# Fitting a helical minibinder to a bacterial DUF2383 protein

A tryptophan sits among lysine, glutamate and arginine side chains on the helical surface of our target, a DUF2383 domain-containing protein from an unclassified bacterium. The site around it mixes greasy and charged residues, and the design facing it is a 72-residue minibinder.

Target sequence: MAPQHSTSADDALHEQRILGRLLSLYEEQHGVYRQVLDLSHRQGETVRNGGTMSQVRRILEEKKRCLDLVARLELTERDAKQAWERGRAGWSVAGKARLHRTLAEVTDLIEEVLACEEQNDLELIARTQVV

Starting binder: MSEEEEEIAEIAERLEERGGPAAARKYLRIMESSGSETLKKYLRTLVALGFESGDEARIEAAIEYYLARIER

In silico complex, binder last:
């Protein structure tokens, strides 16, 4: 049986299929992290406006559901992540650049979330430490 | 061994391979600190994204950002 040969068109289709799955994954993660950022801002506002700990706990539960969803998303395209890494030397410059930009956007958003969450944690700690 | 502890160890191994023992040590010091577990998860996510993008400078910056906040 003769070995299977790829054509240039077949290589481009393969790249586009894997890249499409990864871009879709990270775009969905971005949407969920935007929800987390919005909830994080609402948490901070609630605490600063003297809201109850019950109100804060509802927000924390919503954020937990978002983070659980992100954790599930991180697992859904495991094969595509592995395939991309194995073939990285052969992927197009344009494809690599697209993925890099999308990953940077998600990273920037998570850095915003991190900064907001850090402030929220300090404010919750201060509230639980009555002086 | 919990799934979280396995994730922490896996990232530490990958950091050691890519950036040497010092990078892994800094990361583990953050994971061992008495900080928010949610904030630690965000750092692990940032590091994992940096591996995916191949952006080692962003990985280092994320670790240094958090490390500076736990230093005394």
């Amino acid at each position: 049986m003769a070995p299977q040969h790829s054509t240039s068109a077949d290589d481009a289709l393969h790249e586009q299929r894997i890249l499409g799955r990864l871009l879709s994954l990270y775009e969905e993660q971005h949407g969920v992290y935007r929800q987390v950022l919005d909830l994080s801002h609402r948490q901070g506002e609630t605490v600063r406006n003297g809201g109850t700990m019950s109100q804060v706990r509802r927000i924390l539960e919503e954020k937990k559901r978002c983070l659980d969803l992100v954790a599930r998303l991180e697992l859904t395209e495991r094969d595509a992540k592995q395939a991309w890494e194995r073939g990285r030397a052969g992927w197009s410059v344009a494809g690599k650049a697209r993925l890099h930009r999308t990953l940077a956007e998600v990273t920037d958003l998570i850095e915003e979330v991190l900064a907001c969450e850090e402030q929220n944690d300090l404010e919750l700690i201060a509230r639980t430490q009555v002086v | 061994m919990s799934e979280e502890e396995e994730e922490i160890a896996e990232i530490a191994e990958r950091l050691e391979e890519r950036g040497g023992p010092a990078a892994a040590r800094k990361y583990l010091r953050i994971m061992e600190s008495s900080g928010s577990e949610t904030l630690k998860k965000y750092l692990r996510t940032l590091v994992a994204l940096g591996f995916e993008s191949g952006d080692e400078a962003r990985i280092e910056a994320a670790i240094e950002y958090y490390l500076a906040r736990i230093e005394r």

All structures and outcomes here are model predictions, untested by experiment.

That tryptophan is the target's W84. At the start, binder helix 3 runs from target L114 past I110 to L103 and K81, while helix 4 meets the acidic D108, E111 and E118. Each round alters the current lead, the best binder so far, and is compared with it.

## Along helices 3 and 4

Round 1 makes L39F, L46V, L49F and R58E, which sharply decrease predicted affinity. No reliable bound structure emerges. In the lead, binder L39 rests on target L114, L46 covers T107 and I110, and L49 only grazes the surface. R58 forms salt bridges with target D108 and E111, so a glutamate there plausibly brings repulsion, though no single change can be blamed.

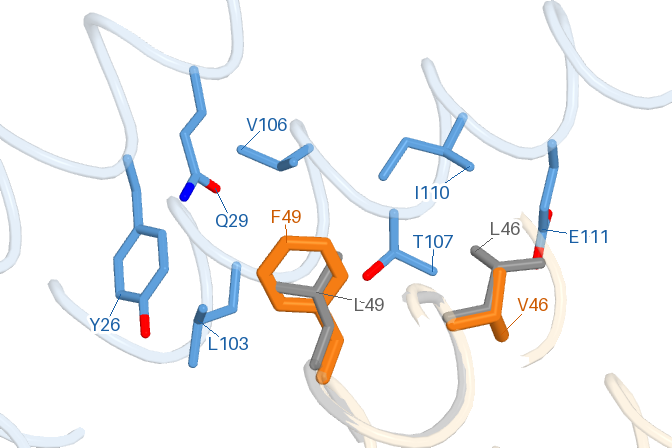
L49F and L46V overlaid on the earlier pose near target Y26, T107 and I110, with old side chains gray, new ones orange and target residues blue. Dashes in these pictures mark polar contacts in a single prediction; the text follows the consensus of the predictions, so the two can differ.

With E52D, D55A, R58K and Y66F in round 2, the binder is expected to bind far less avidly, and its placement is again uncertain. Shortening E52 could weaken its packing on target K81 and L103, and lysine may not reproduce R58's salt bridges. Loop residue D55 only brushes target H100, while Y66 lies on L114. Their separate effects are unknown.

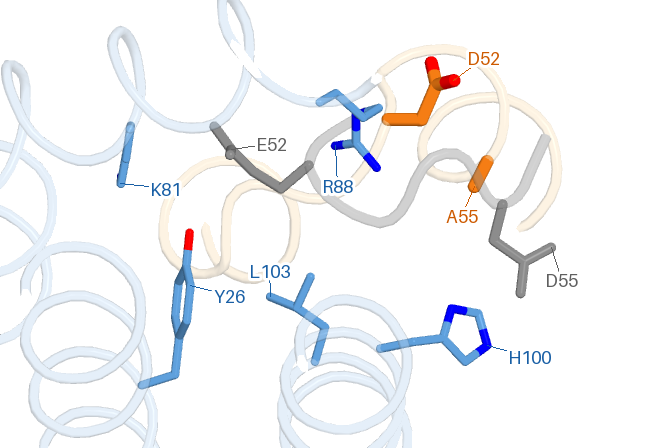
E52D and D55A overlaid on the earlier pose near target K81, R88, H100 and L103.

## Around W84 and H100

Carrying E52L in round 3, the binder is predicted to attach more firmly. Leucine keeps the glutamate's packing on target K81 and L103 and its backbone hydrogen bond to R88, and adds Y26, W84 and E85. Aromatic rings and the carbon stems of charged residues probably make this pocket more hospitable to a hydrocarbon than to an acid. Binder R14 also gains a salt bridge with target E85, and D55 a hydrogen bond to H100, although L46 leaves E111. This becomes the current lead.

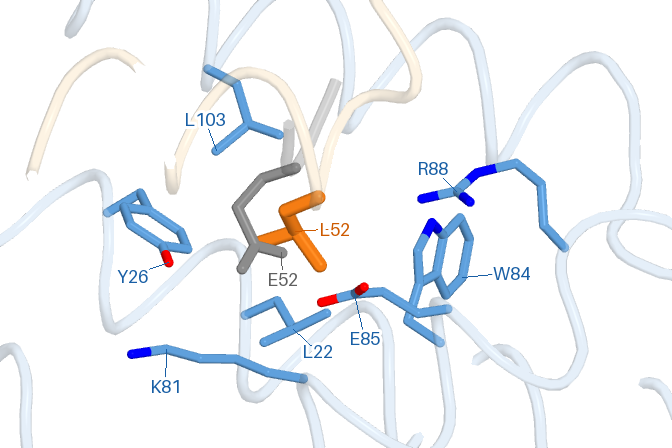
E52L among target Y26, K81, W84, E85, R88 and L103.

Round 4 sets R14H, in helix 1, against the lead, and the computed binding is about the same. The shorter, mostly uncharged histidine gives up the salt bridge and scarcely reaches target E85, while binder Y65 gains packing on E118. The bridge seems dispensable, but the lead keeps arginine.

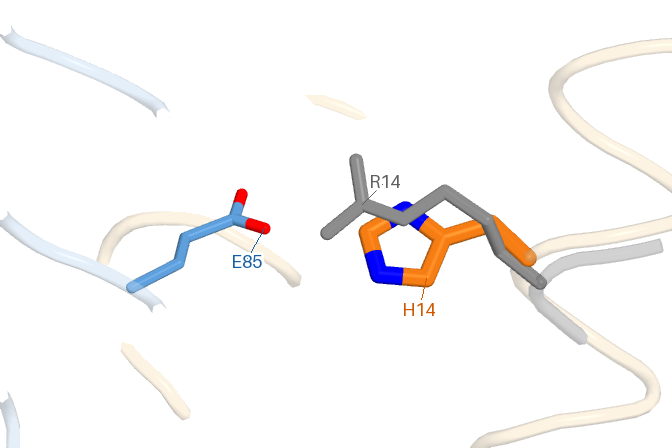
R14H beside target E85.

Round 5 combines D55Y and Y66M, a pair predicted to be strongly affinity-reducing. The model cannot place this binder with confidence. A bulky tyrosine replaces the aspartate that hydrogen-bonds to target H100, and a flexible methionine replaces the ring on L114. Either could be responsible.

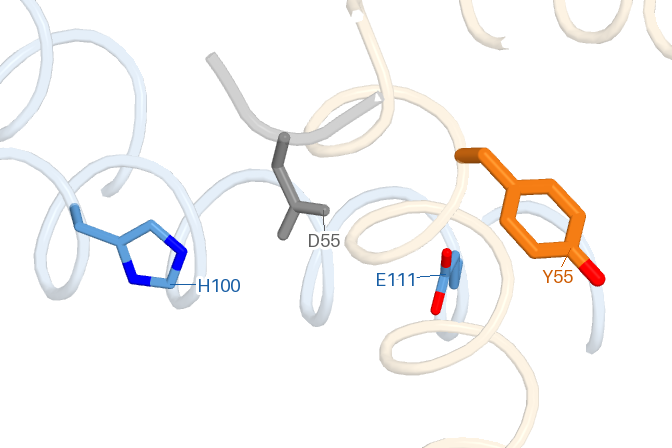
D55Y overlaid on the earlier pose, with target H100 and E111.

## Helix 3 and the outlying positions

In round 6, E10A, L46R, L49F and R69K together are modelled as very unfavorable. Binder L46 packs on target T107 and I110, but arginine hardly meets T107, suggesting that charge suits this patch poorly. F49 keeps Y26 and V106 while trading T107 for L103, and K69 loses arginine's salt bridge with E118. Position 10 has no steady contact either way. The pose shifts, and binder Y42, S53 and D55 lose contacts too.

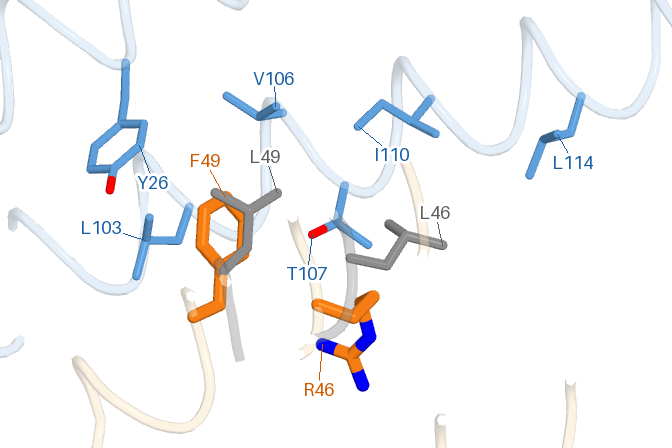
L49F and L46R near target Y26, L103, V106, T107 and I110.

Round 7 introduces E6R in helix 1 and E56Y in helix 4, which increase predicted affinity. Neither position touches the target steadily before or after, so contacts do not explain the gain. Making the binder less negative might help against an acidic site, but that is conjecture. Both changes join the lead.

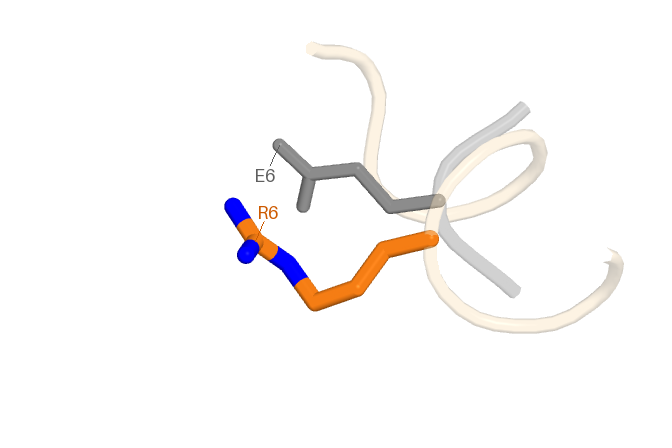
E6R, with no target residue close enough to draw.

With L39E in round 8, the modelled binder may well bind much as before. The leucine's packing on target L114 gives way to an acid near the like-charged D121. Binder Y65 also leaves L114, but Y42 gains contact with it, perhaps compensating. The lead is unchanged.

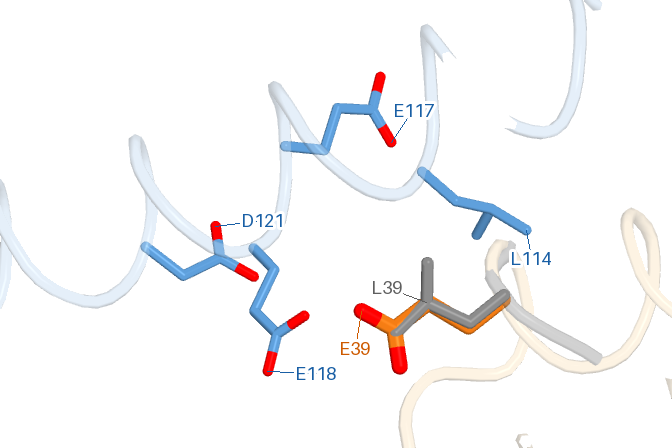
L39E near target L114, E117, E118 and D121.

Carrying R14E, Y42R, T45L and L52E in round 9, the binder is expected to attach far less firmly. No dependable pose is found. L52E undoes the earlier gain, Y42R removes a ring from target Y33, L67, I110 and V113, and T45L removes the hydroxyl that bonds to E74. R14E also puts an acid opposite E85. There are too many suspects to choose among.

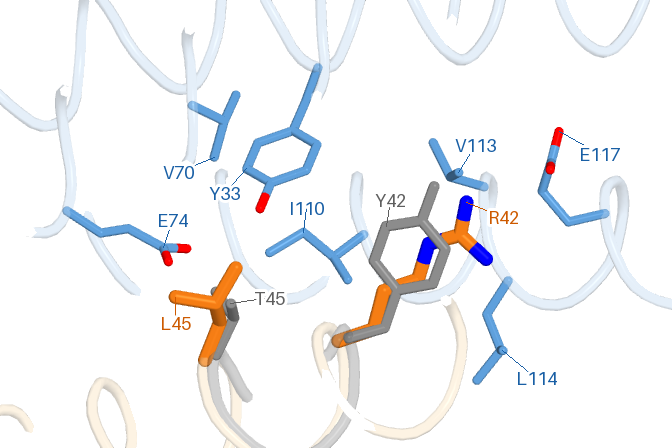
Y42R and T45L overlaid on the earlier pose near target Y33, E74, I110 and V113.

## The end of helix 3 and its neighbors

Round 10 compares L52V plus Y65H with the lead, and predicted binding is far inferior. Neither new residue holds a steady contact. Valine may be too short for the W84 pocket, while histidine loses tyrosine's packing on target L114 and hydrogen bond to E118. The pose moves, breaking the salt bridges from binder K41 to E74 and from R69 to E118.

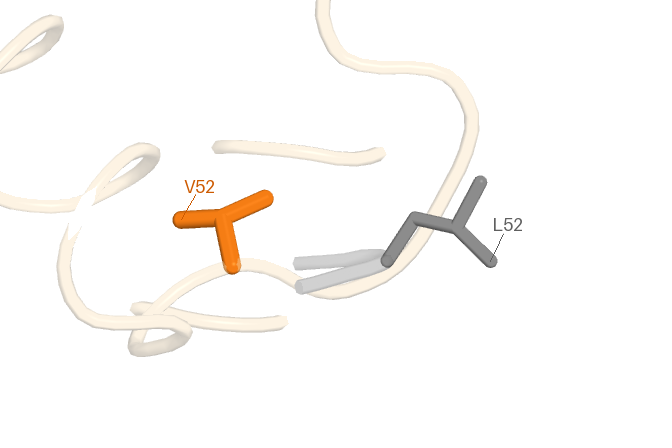
L52V, with the old binder overlaid on the new pose and no target residue near enough to draw.

Round 11 tests L49N alone, and the model classes it as affinity-reducing. Leucine packs on target Y26, V106 and T107, whereas asparagine touches L103 and hydrogen-bonds to T107. Binder T45 and S53 pick up packing on I110 and H100. Even so, the new contacts apparently cannot repay the loss of leucine's nonpolar fit.

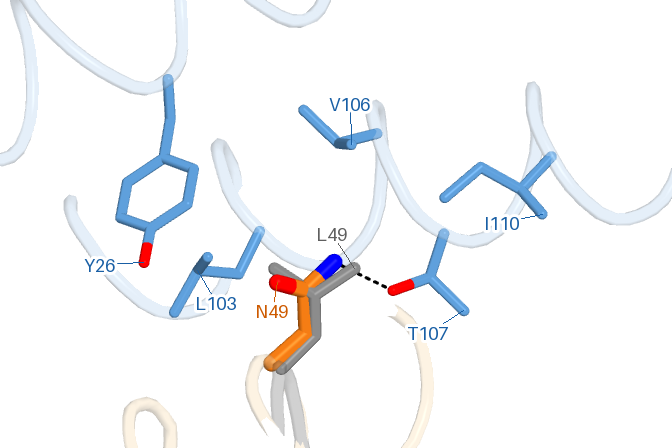
L49N among target Y26, L103, V106, T107 and I110.

For round 12, L49V with L52W is computed to be highly unfavorable. Valine exchanges leucine's partners for target L103. Tryptophan stays in the W84 pocket, reaching L22 and L99 but losing E85. The backbone hydrogen bonds from binder positions 51, 52 and 53 to R88 all vanish. The large ring may displace the helix end, although its effect cannot be separated from valine's.

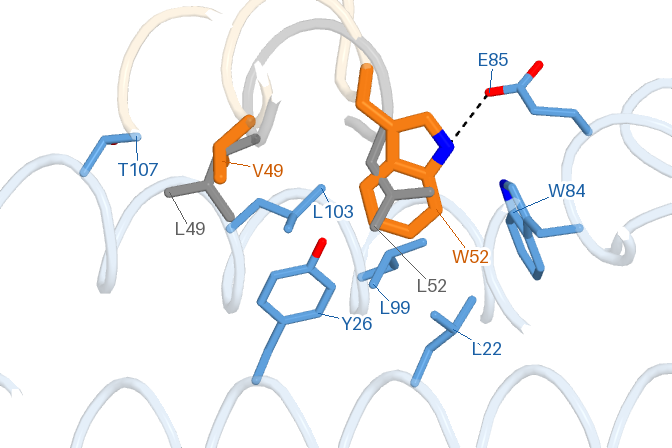
L52W and L49V near target L22, Y26, W84, L99 and L103.

In round 13, F51H greatly decreases predicted affinity. Both residues make the same backbone hydrogen bond to target R88, and the only contact lost is the salt bridge from binder K41 to E74. That hardly explains so large a drop. The phenylalanine may instead support the binder's own fold.

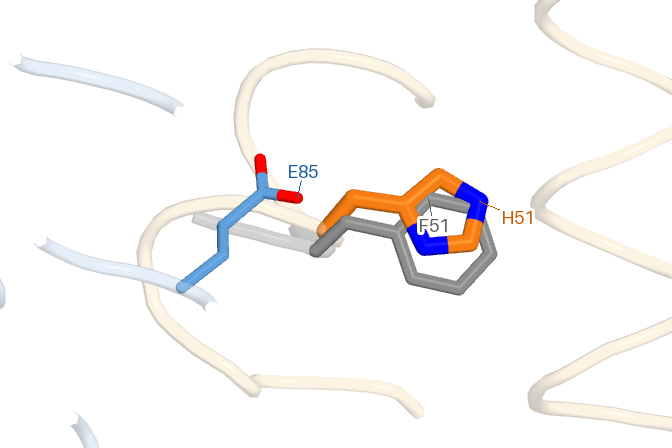
F51H with target E85.

## The flanks of the interface

With R14K in round 14, the binder is expected to bind about as avidly as before. Lysine preserves the salt bridge with target E85, while binder Y42 takes over from L39 and Y65 on L114. As with histidine, the position appears tolerant, and the lead stays.

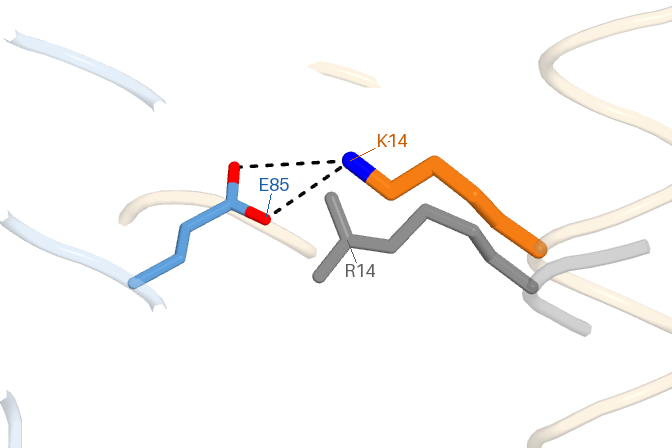
R14K beside target E85.

Carrying L49V and Y65F in round 15, the binder is predicted to attach less firmly. Valine again leaves target Y26, V106 and T107 for L103. Phenylalanine lacks the hydroxyl that bonds to E118 and makes no steady contact. Binder helix 1 gains contacts with target L75 and R78, but L39 leaves L114, and K41 and T45 lose E74. Either change could account for the decline.

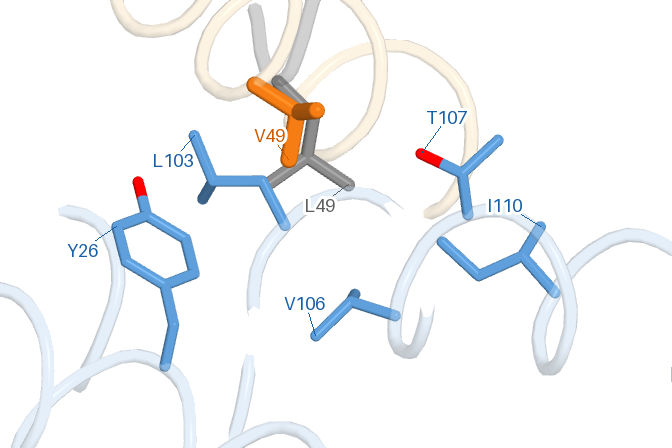
L49V near target Y26, L103, V106 and T107.

Round 16 sets Y27F, L39F, K41F and L46I against the lead, and computed binding is superior. F39 extends from target L114 onto E117 and E118. F41 swaps a salt bridge with E74 for packing on V70 and A71, small nonpolar residues a ring can cover. I46 keeps T107 and I110, and position 27 in helix 2 still has no steady contact.

Binder Y42 also gains packing and a hydrogen bond with target E117, while T45 moves from E74 to I110. Broader nonpolar coverage is a plausible reason for the gain, though no change is isolated. All four are carried forward.

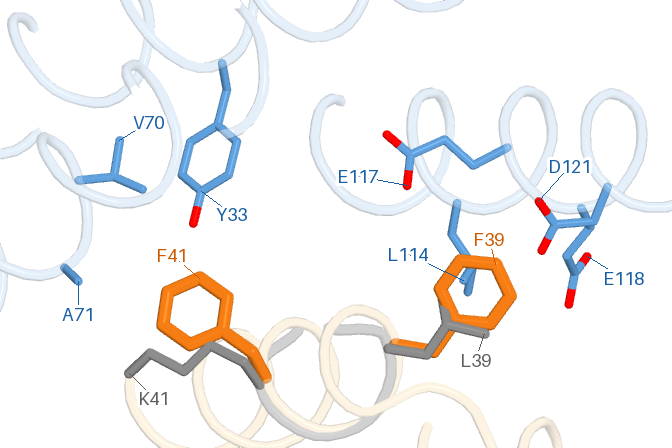
L39F and K41F near target V70, A71, L114, E117 and E118.

Round 17 pairs F41M with Y42R, and the prediction is strongly affinity-reducing. Methionine loses target V70 and A71. Arginine keeps I110, adds L114 and forms a salt bridge with E117, but abandons tyrosine's packing on L67 and V113. Binder T45 regains E74, while Y65 loses its hydrogen bond to E118. The new charge pair seems a poor substitute for the two rings.

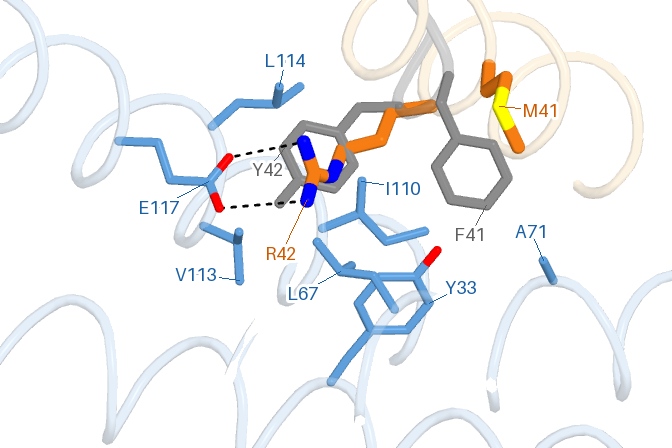
Y42R and F41M near target L67, A71, I110, V113 and E117.

In round 18, R58N is modelled as unfavorable. Arginine lies across target T107 and pairs with D108 and E111, while the short, neutral asparagine only skims T107 and E111. Binder Y42 adds a contact with Y33, but the lost reach and charge probably matter more.

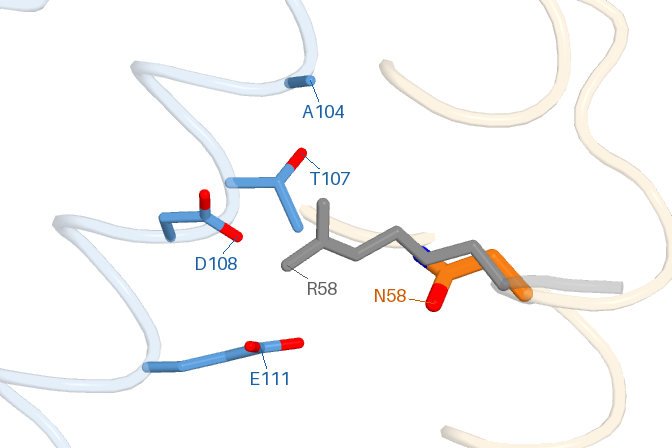
R58N opposite target T107, D108 and E111.

## What the target wants

The best design overall comes from round 16 and carries E6R, Y27F, L39F, K41F, L46I, E52L and E56Y. It is predicted to bind far better than the start, with a confidently modelled interface.

Final binder: MSEEEREIAEIAERLEERGGPAAARKFLRIMESSGSETFKFYLRTIVALGFLSGDYARIEAAIEYYLARIER

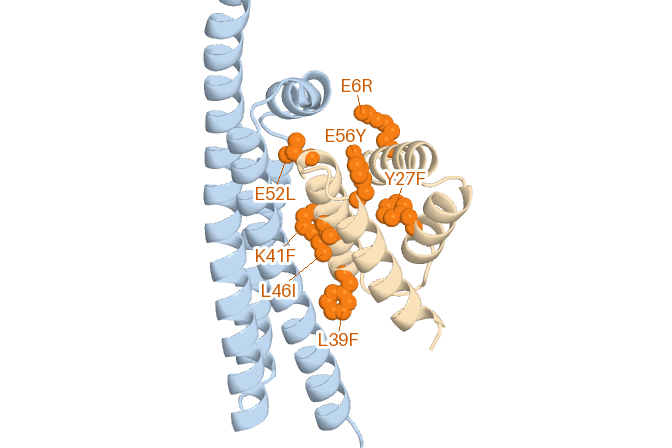
The final complex, with the target pale blue, the binder pale orange and side chains that differ from the start as orange spheres.

The predictions favor a largely nonpolar face on binder helix 3. Single changes support leucine at 52 in the target's W84 pocket, leucine at 49 against Y26 and V106, and phenylalanine at 51, with the backbone from 51 to 53 bonding to R88. Evidence from combined changes favors phenylalanine at 39 and 41, tyrosine at 42 against L67 and V113, and isoleucine at 46 against I110.

On helix 4, the models favor R58 facing the target's D108 and E111. With less direct evidence, they favor keeping Y65 and Y66 on L114, and R69 paired with E118. Binder position 14 tolerates histidine or lysine, and 39 even accepts glutamate.

The predictions argue against an acid at 52, asparagine at 49 or 58, and histidine at 51. More tentatively, they discourage arginine at 42 or 46 and resizing the leucines at 49 and 52.